Interviewer: The target is a response regulator from Stappiaceae: MIKTIVMVEDDEDDCRIFHNLLVPHGDMIFNVYTCPMLRSCFGIIFEKRPDLVILDLNLPDSRGADTLHRLKNKFPRQKVLVVTGNLDSNLAETLLQIGAVDALEKSTVTQGEFRTAIAQALEEKPSHWQADSRTGVA

The starting nanobody, numbered sequentially like the target, is: QVQLVESGGGLVRTGGSLRLSCAASGSDLSSSSFKWYRQAPGLQREWIATIVNSEYISYASSVEGRFTGSRENEETVYLYLNNLEPEDTAVYYCEVTLVRERESYWGQGTQVTVSS

Structure prediction before any mutation:
């Protein structure tokens, strides 16, 4: 199964570390694109329509939760997994409120946790707003 | 269990304005995110706004600049609809997501009708 991922990360060592975790695990094959800045990733996201964006919040042109907010403003349906440093529980909660599928701390995340988060983010779920099964007829 | 009640819909002329309200009750809403959707007859439900707090509000491009969201408190959000056009005619729905519980709840909607 081929999945397209855009990784937004300016640190080349971190890029390599997380890219290497995306190379063969399970039955998924990843087609990965990288960009070092938030503004430069918008064109790639528009063109490639990735299944998932892996986002560092601290980029040369953006910092903090505003990085996610700016991306979700441009691409409100885009699935985003945040992987960033200095993630505390308050920031993680804010990111989920803005619309991240999950948030992971770079310094403590294990290979298994990262791969599990990727697999869960790529899993298709019933769309609550699309299905609206609660109302049925109305 | 959370209950949502949308209100403020009605009939308005092209160019007019309305304020929609969404009031939630029945649970702790301190870690929640509100969304507005609309659904015109025969069409799929369209996301139009996400309201977290005064700092993090986002809009669909179709309504940006005309619609303004706000959150009065943990239980209440508003959607100000300005410069309305006939294509804005729809039932407007509010959704709240409890992010810790990963649960979402929906209201029954409020009708907005924009006449030419």
């Amino acid at each position: 199964m081929i999945k397209t991922i855009v990784m937004v990360e300016d640190d080349e060592d971190d890029c390599r570390i997380f890219h290497n975790l995306l190379v063969p695990h399970g039955d998924m094959i990843f087609n990965v694109y990288t960009c070092p800045m938030l503004r430069s990733c918008f064109g790639i996201i528009f063109e490639k329509r990735p299944d998932l964006v892996i986002l560092d919040l601290n980029l040369p042109d953006s910092r903090g939760a505003d990085t996610l907010h700016r991306l979700k403003n441009k691409f409100p349906r885009q699935k985003v997994l945040v992987v960033t440093g200095n993630l505390d529980s308050n920031l993680a909660e804010t990111l989920l409120q803005i619309g991240a599928v999950d948030a992971l701390e770079k310094s403590t995340v294990t290979q298994g946790e990262f791969r599990t988060a990727i697999a869960q983010a790529l899993e298709e779920k019933p769309s609550h707003w699309q299905a609206d099964s609660r109302t049925g007829v109305a | 269990q959370v209950q949502l009640v949308e209100s403020g819909g009605g009939l308005v002329r092209t160019g007019g304005s309305l304020r929609l309200s969404c009031a939630a009750s029945g649970s702790d809403l301190s870690s929640s995110s509100f969304k507005w959707y609309r659904q015109a007859p025969g069409l799929q439900r369209e996301w139009i706004a996400t309201i977290v707090n005064s700092e993090y509000i986002s809009y669909a491009s179709s309504v940006e600049g005309r619609f303004t969201g706000s959150r009065e408190n943990e239980e209440t959000v508003y959607l100000y609809l300005n410069n309305l056009e006939p294509e804005d005619t729809a039932v407007y729905y509010c959704e709240v997501t409890l992010v810790r519980e990963r649960e979402s709840y929906w209201g029954q909607g409020t009708q907005v009708t924009v006449s030419s």

Designer: All structures and binding effects here are computed predictions; none is a laboratory measurement.

Interviewer: What does p.Tyr105Asp do in the binder's CDR3?

Designer: It is predicted to be neutral, so the starting design remains the incumbent. Tyr105 only grazes the target's Arg134. The pose shifts, and aspartate finds no lasting partner despite its complementary charge.

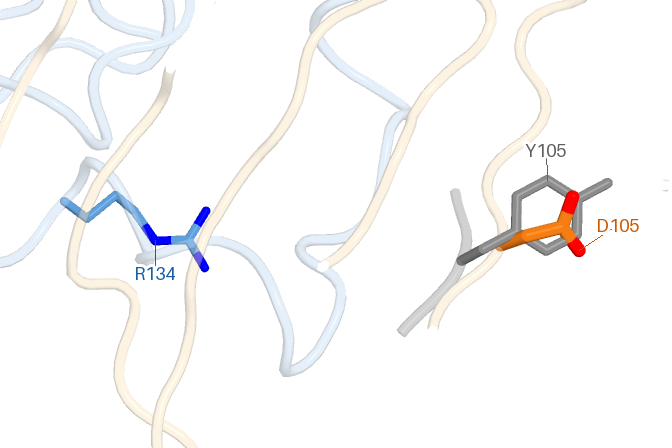
The p.Tyr105Asp site beside Arg134, with the old side chain gray, the new one orange and target residues blue. Here and below, any dashes link polar atoms that lie close in one sampled model; the text follows the consensus of the predictions, so the two can differ.

Interviewer: And p.Glu55Arg, in CDR2?

Designer: Predicted affinity rises, making this the incumbent. Glu55 hardly reaches the target's His69, whereas arginine forms a salt bridge with its Asp66. The pose shifts, and the binder's Tyr56 also hydrogen-bonds to Asp66. Positive charge appears to suit this acidic spot.

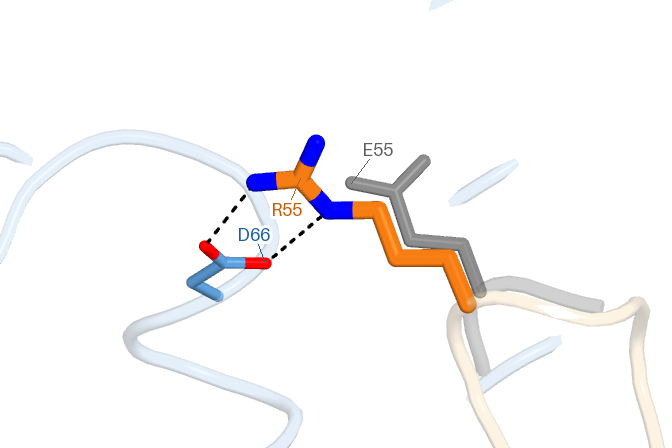
The p.Glu55Arg mutation with the target's Asp66.

Interviewer: What about nearby p.Ile57Lys?

Designer: It ranks far worse and is dropped. Ile57 only brushes the target's His69, yet with lysine no reliable binding pose emerges. So slight a contact doesn't explain the loss.

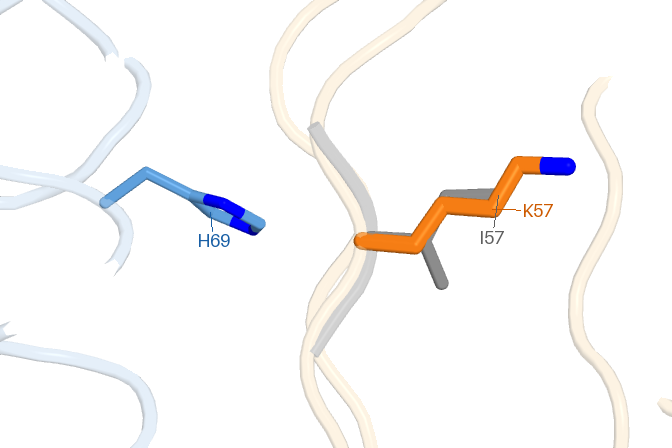
The p.Ile57Lys variant overlaid on the incumbent's pose, near the target's His69.

Interviewer: How does p.Ser31Ile/p.Arg55Glu fare?

Designer: Predicted affinity falls sharply, and the placement becomes uncertain. In CDR1, isoleucine cannot supply Ser31's hydrogen bond to the target's Glu93, while Glu55 cannot form the salt bridge to Asp66. The starting design tolerates Glu55, so isoleucine probably contributes to the damage.

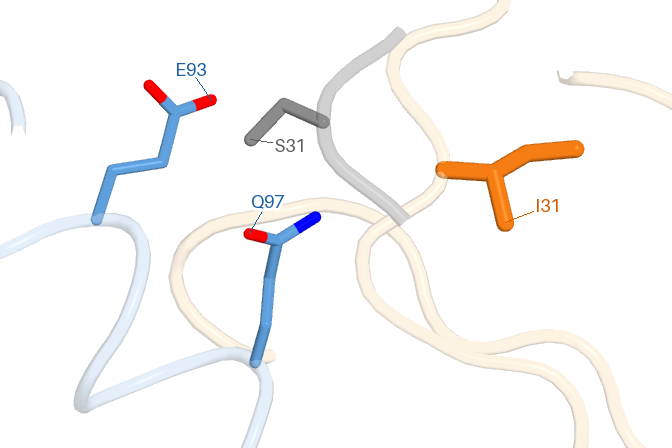
The p.Ser31Ile change overlaid on the incumbent's pose, beside the target's Glu93 and Gln97.

Interviewer: And p.Val99Asn, in CDR3?

Designer: It is predicted to be strongly deleterious. Valine rests against Leu96 and Gln97 on a target helix, and the asparagine candidate has no dependable pose. A polar amide presumably suits that partly hydrophobic surface poorly.

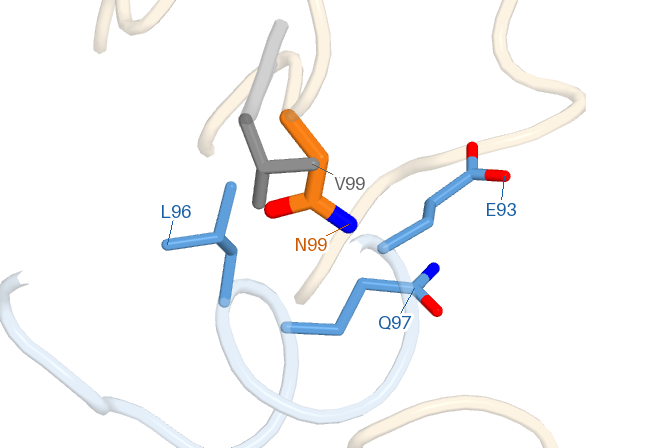
The p.Val99Asn variant overlaid on the incumbent's pose, by the target's Leu96 and Gln97.

Interviewer: What happens with p.Ser32Ala/p.Ile57Lys/p.Ser104Trp?

Designer: This candidate ranks better, and all three mutations carry forward. In CDR3, Ser104 has no steady partner, but tryptophan lies against the target's His128 and its stretch from Ser133 to Val137, with backbone hydrogen bonds to Thr135 and Gly136. Ala32 keeps serine's backbone bond to the target's Gln97, and Lys57 makes one to His69.

As the pose shifts, the binder's Glu95 bonds to the target's His128, and Arg102 pairs backbones with Ala138. The binder's Ser31 trades its hydrogen bond to Glu93 for a backbone bond to Gln97.

Interviewer: Which mutation is responsible?

Designer: Tryptophan's broad ring is a plausible contributor, but no candidate isolates it. Lys57 ranks far worse alone, so its effect seems to depend on context.

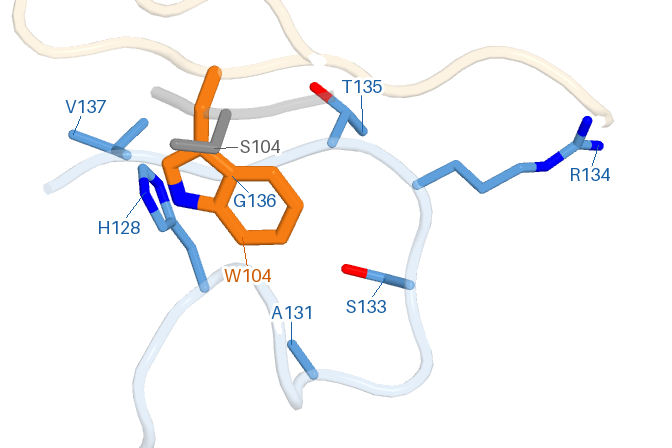
The p.Ser104Trp mutation with the target's His128 and Ser133 through Val137.

Interviewer: What about p.Tyr56Asp, in CDR2?

Designer: Predicted affinity decreases greatly. Tyrosine nestles against the target's Ala65, Asp66, His69, Thr94 and Ile98, and hydrogen-bonds to Asp66. With aspartate, no trustworthy pose remains. It likely covers too little of this helical surface and brings negative charge near Asp66.

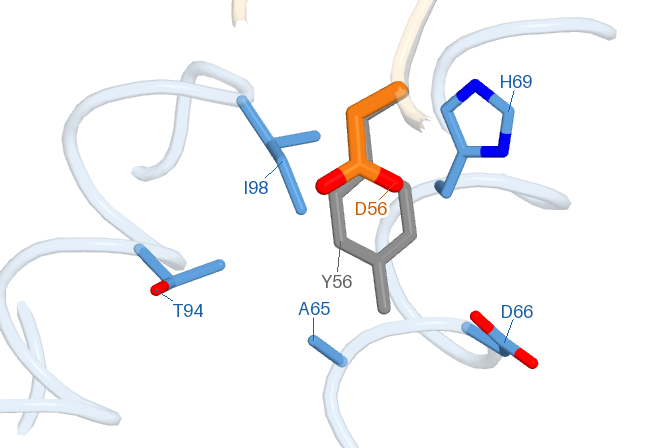
The p.Tyr56Asp variant overlaid on the incumbent's pose, among the target's Asp66, His69 and Ile98.

Interviewer: And p.Ala32Asp/p.Tyr56Trp/p.Tyr105Gly?

Designer: That ranks far worse, with no convincing pose. Asp32 adds charge where the binder's backbone meets the target's Gln97. Trp56 is bulkier than tyrosine and lacks its hydroxyl, and Gly105 removes a ring that now rests on the target's Thr135. Any of these could matter.

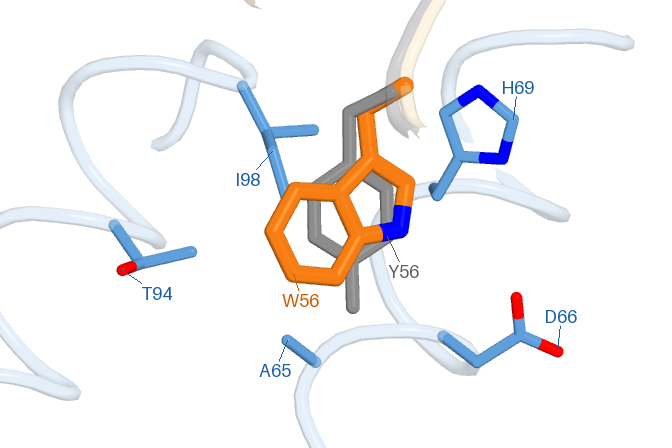
The p.Tyr56Trp mutation with the target's Ala65, Asp66, His69, Thr94 and Ile98.

Interviewer: How about p.Leu29Phe/p.Ser58Ile?

Designer: The pair is predicted to be beneficial and joins the incumbent. In CDR2, Ser58 just skims the target's Asn73, while isoleucine settles against His69, Lys72 and Pro76, whose rings and methylene groups offer surface for a nonpolar side chain. Position 29, in CDR1, has no steady target contact before or after. That points toward Ile58, although Phe29 could help indirectly by shaping its loop.

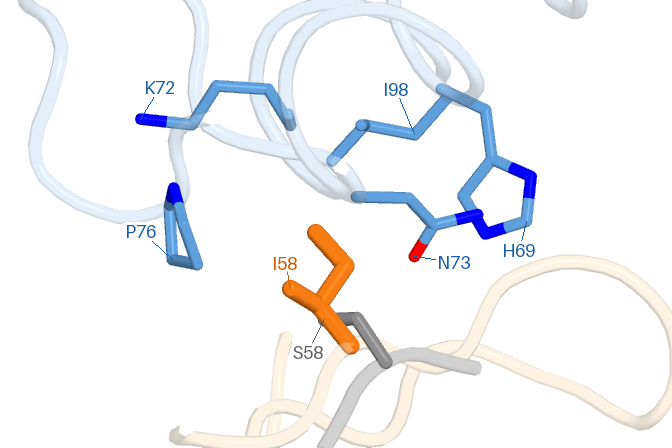
The p.Ser58Ile mutation with the target's His69, Lys72, Asn73 and Pro76.

Interviewer: What comes of p.Val52Leu/p.Arg55Ser/p.Lys57Thr, all in CDR2?

Designer: Predicted affinity falls steeply, and the binder cannot be placed reliably. Serine cannot replace Arg55's salt bridge to the target's Asp66. Leucine may crowd the target's Gln97, where Val52 sits, and threonine may disturb Lys57's backbone bond to His69. Their effects can't be separated.

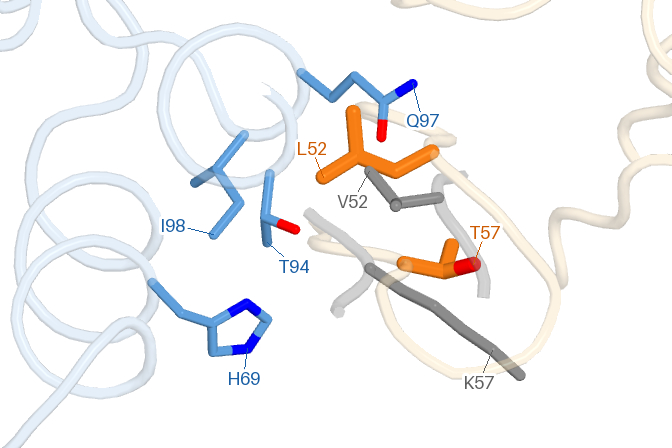
The p.Val52Leu and p.Lys57Thr changes with the target's His69, Gln97 and Ile98.

Interviewer: And p.Ser31Arg/p.Tyr56Phe?

Designer: It ranks far worse. Arg31 keeps serine's backbone bond to the target's Gln97, adding a salt bridge to Glu93 and a hydrogen bond to Asn90. The binder's Glu95 and Arg100 also gain packing against His128 and Glu93, respectively. Phe56 touches the same residues as tyrosine but loses the hydrogen bond to the target's Asp66. That hydroxyl may be important, or arginine may carry a cost the contacts don't reveal.

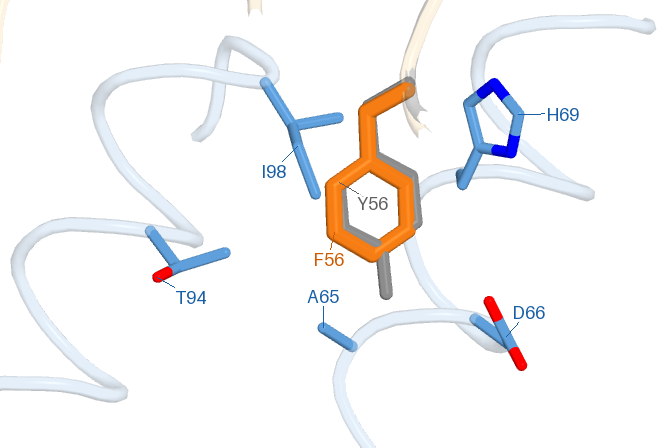
The p.Tyr56Phe mutation with the target's Ala65, Asp66, His69, Thr94 and Ile98.

Interviewer: What does p.Val52Trp/p.Arg102Lys do?

Designer: It is predicted to be highly deleterious, leaving the pose unresolved. Arg102 binds the target's Ala138 through its backbone, which lysine could in principle preserve. I therefore suspect tryptophan is too large for valine's place against the target's Gln97, though neither mutation appears alone.

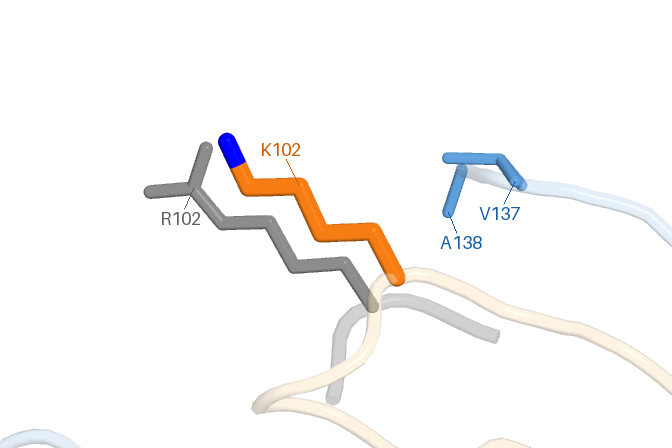
The p.Arg102Lys change overlaid on the incumbent's pose, by the target's Val137 and Ala138.

Interviewer: And p.Ser31Tyr/p.Trp104His?

Designer: Predicted affinity decreases markedly. Tyr31 still touches the target's Glu93 but loses the backbone bond to Gln97. His104 keeps none of tryptophan's contacts with the target's His128 and Arg134 through Ala138. The pose shifts, and the binder's Glu95, Arg102 and Tyr105 lose their holds on that region too. This suggests the larger ring anchors CDR3, although Tyr31 may share the blame.

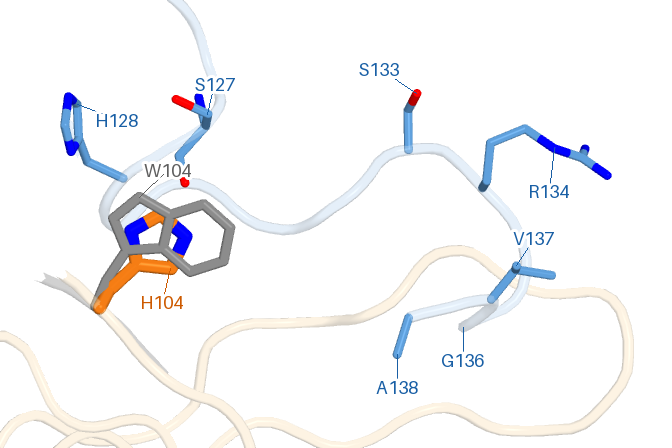
The p.Trp104His mutation with the target's His128, Arg134, Gly136 and Val137.

Interviewer: What about p.Tyr59Val/p.Val99Ala?

Designer: The candidate ranks far worse and has no credible pose. Tyr59, in CDR2, only grazes the target's Pro76, whereas Val99 sits against Leu96 and Gln97. Alanine may underfill that space, which would fit the asparagine result, but Val59 could also contribute.

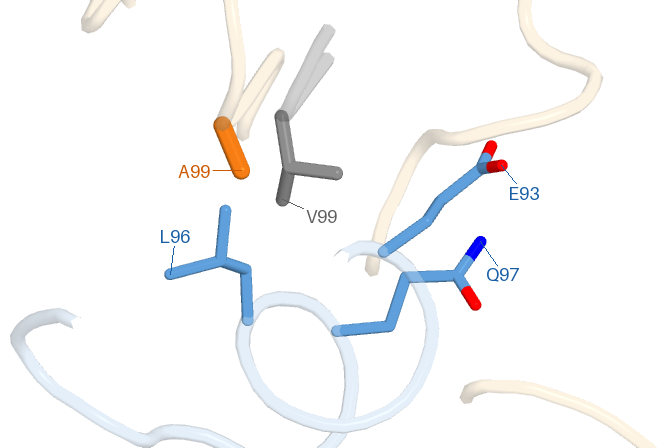
The p.Val99Ala mutation with the target's Glu93, Leu96 and Gln97.

Interviewer: And p.Ser31Arg/p.Ser33Arg, in CDR1?

Designer: Predicted affinity falls substantially. Arg31 again forms a salt bridge with the target's Glu93. Arg33 still lies against Gln97, but its hydrogen bond moves from that residue's backbone to Leu96's. These contacts don't explain the decline; perhaps long side chains sit poorly so close to the helix.

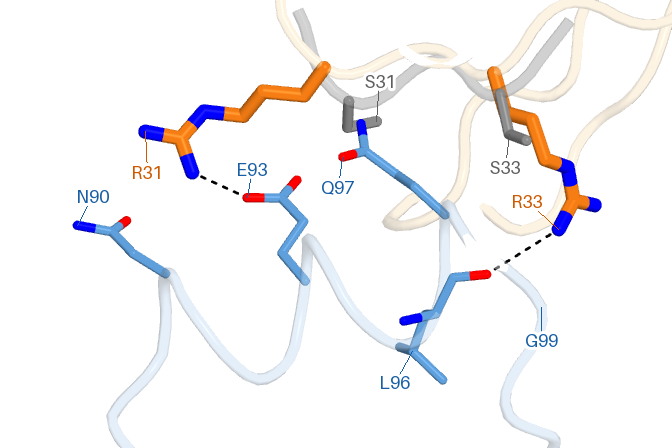
The p.Ser31Arg/p.Ser33Arg pair with the target's Glu93, Leu96 and Gln97.

Interviewer: Which design comes out best overall?

Designer: The incumbent carrying p.Leu29Phe/p.Ser32Ala/p.Glu55Arg/p.Ile57Lys/p.Ser58Ile/p.Ser104Trp. It ranks far better than the start, with a confidently predicted interface.

Its sequence is: QVQLVESGGGLVRTGGSLRLSCAASGSDFSSASFKWYRQAPGLQREWIATIVNSRYKIYASSVEGRFTGSRENEETVYLYLNNLEPEDTAVYYCEVTLVREREWYWGQGTQVTVSS

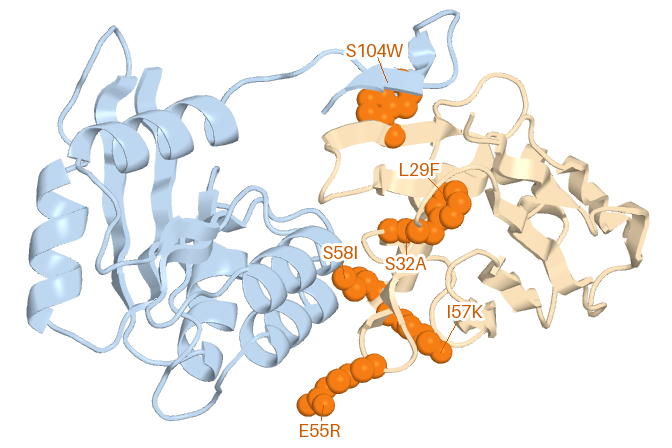
The final complex, with the target pale blue, the binder pale orange and side chains that differ from the start as orange spheres.

Interviewer: What does this target want from a binder?

Designer: In CDR2, the predictions favor arginine at 55 and tyrosine at 56 engaging the target's Asp66, plus a nonpolar side chain at 58 against His69, Lys72 and Pro76. Around the target's Gln97, they favor small residues at binder positions 31 to 33 and valines at 52 and 99. In CDR3, they favor tryptophan at 104 lying along the target's C-terminal strand, supported by backbone hydrogen bonds.

They disfavor aspartate at 56 and asparagine at 99. Less certainly, because those mutations come in combinations, they argue against enlarging 31, 33 or 52, shrinking 99 or 104, or removing Tyr56's hydroxyl. An extra salt bridge is no guarantee of higher predicted affinity.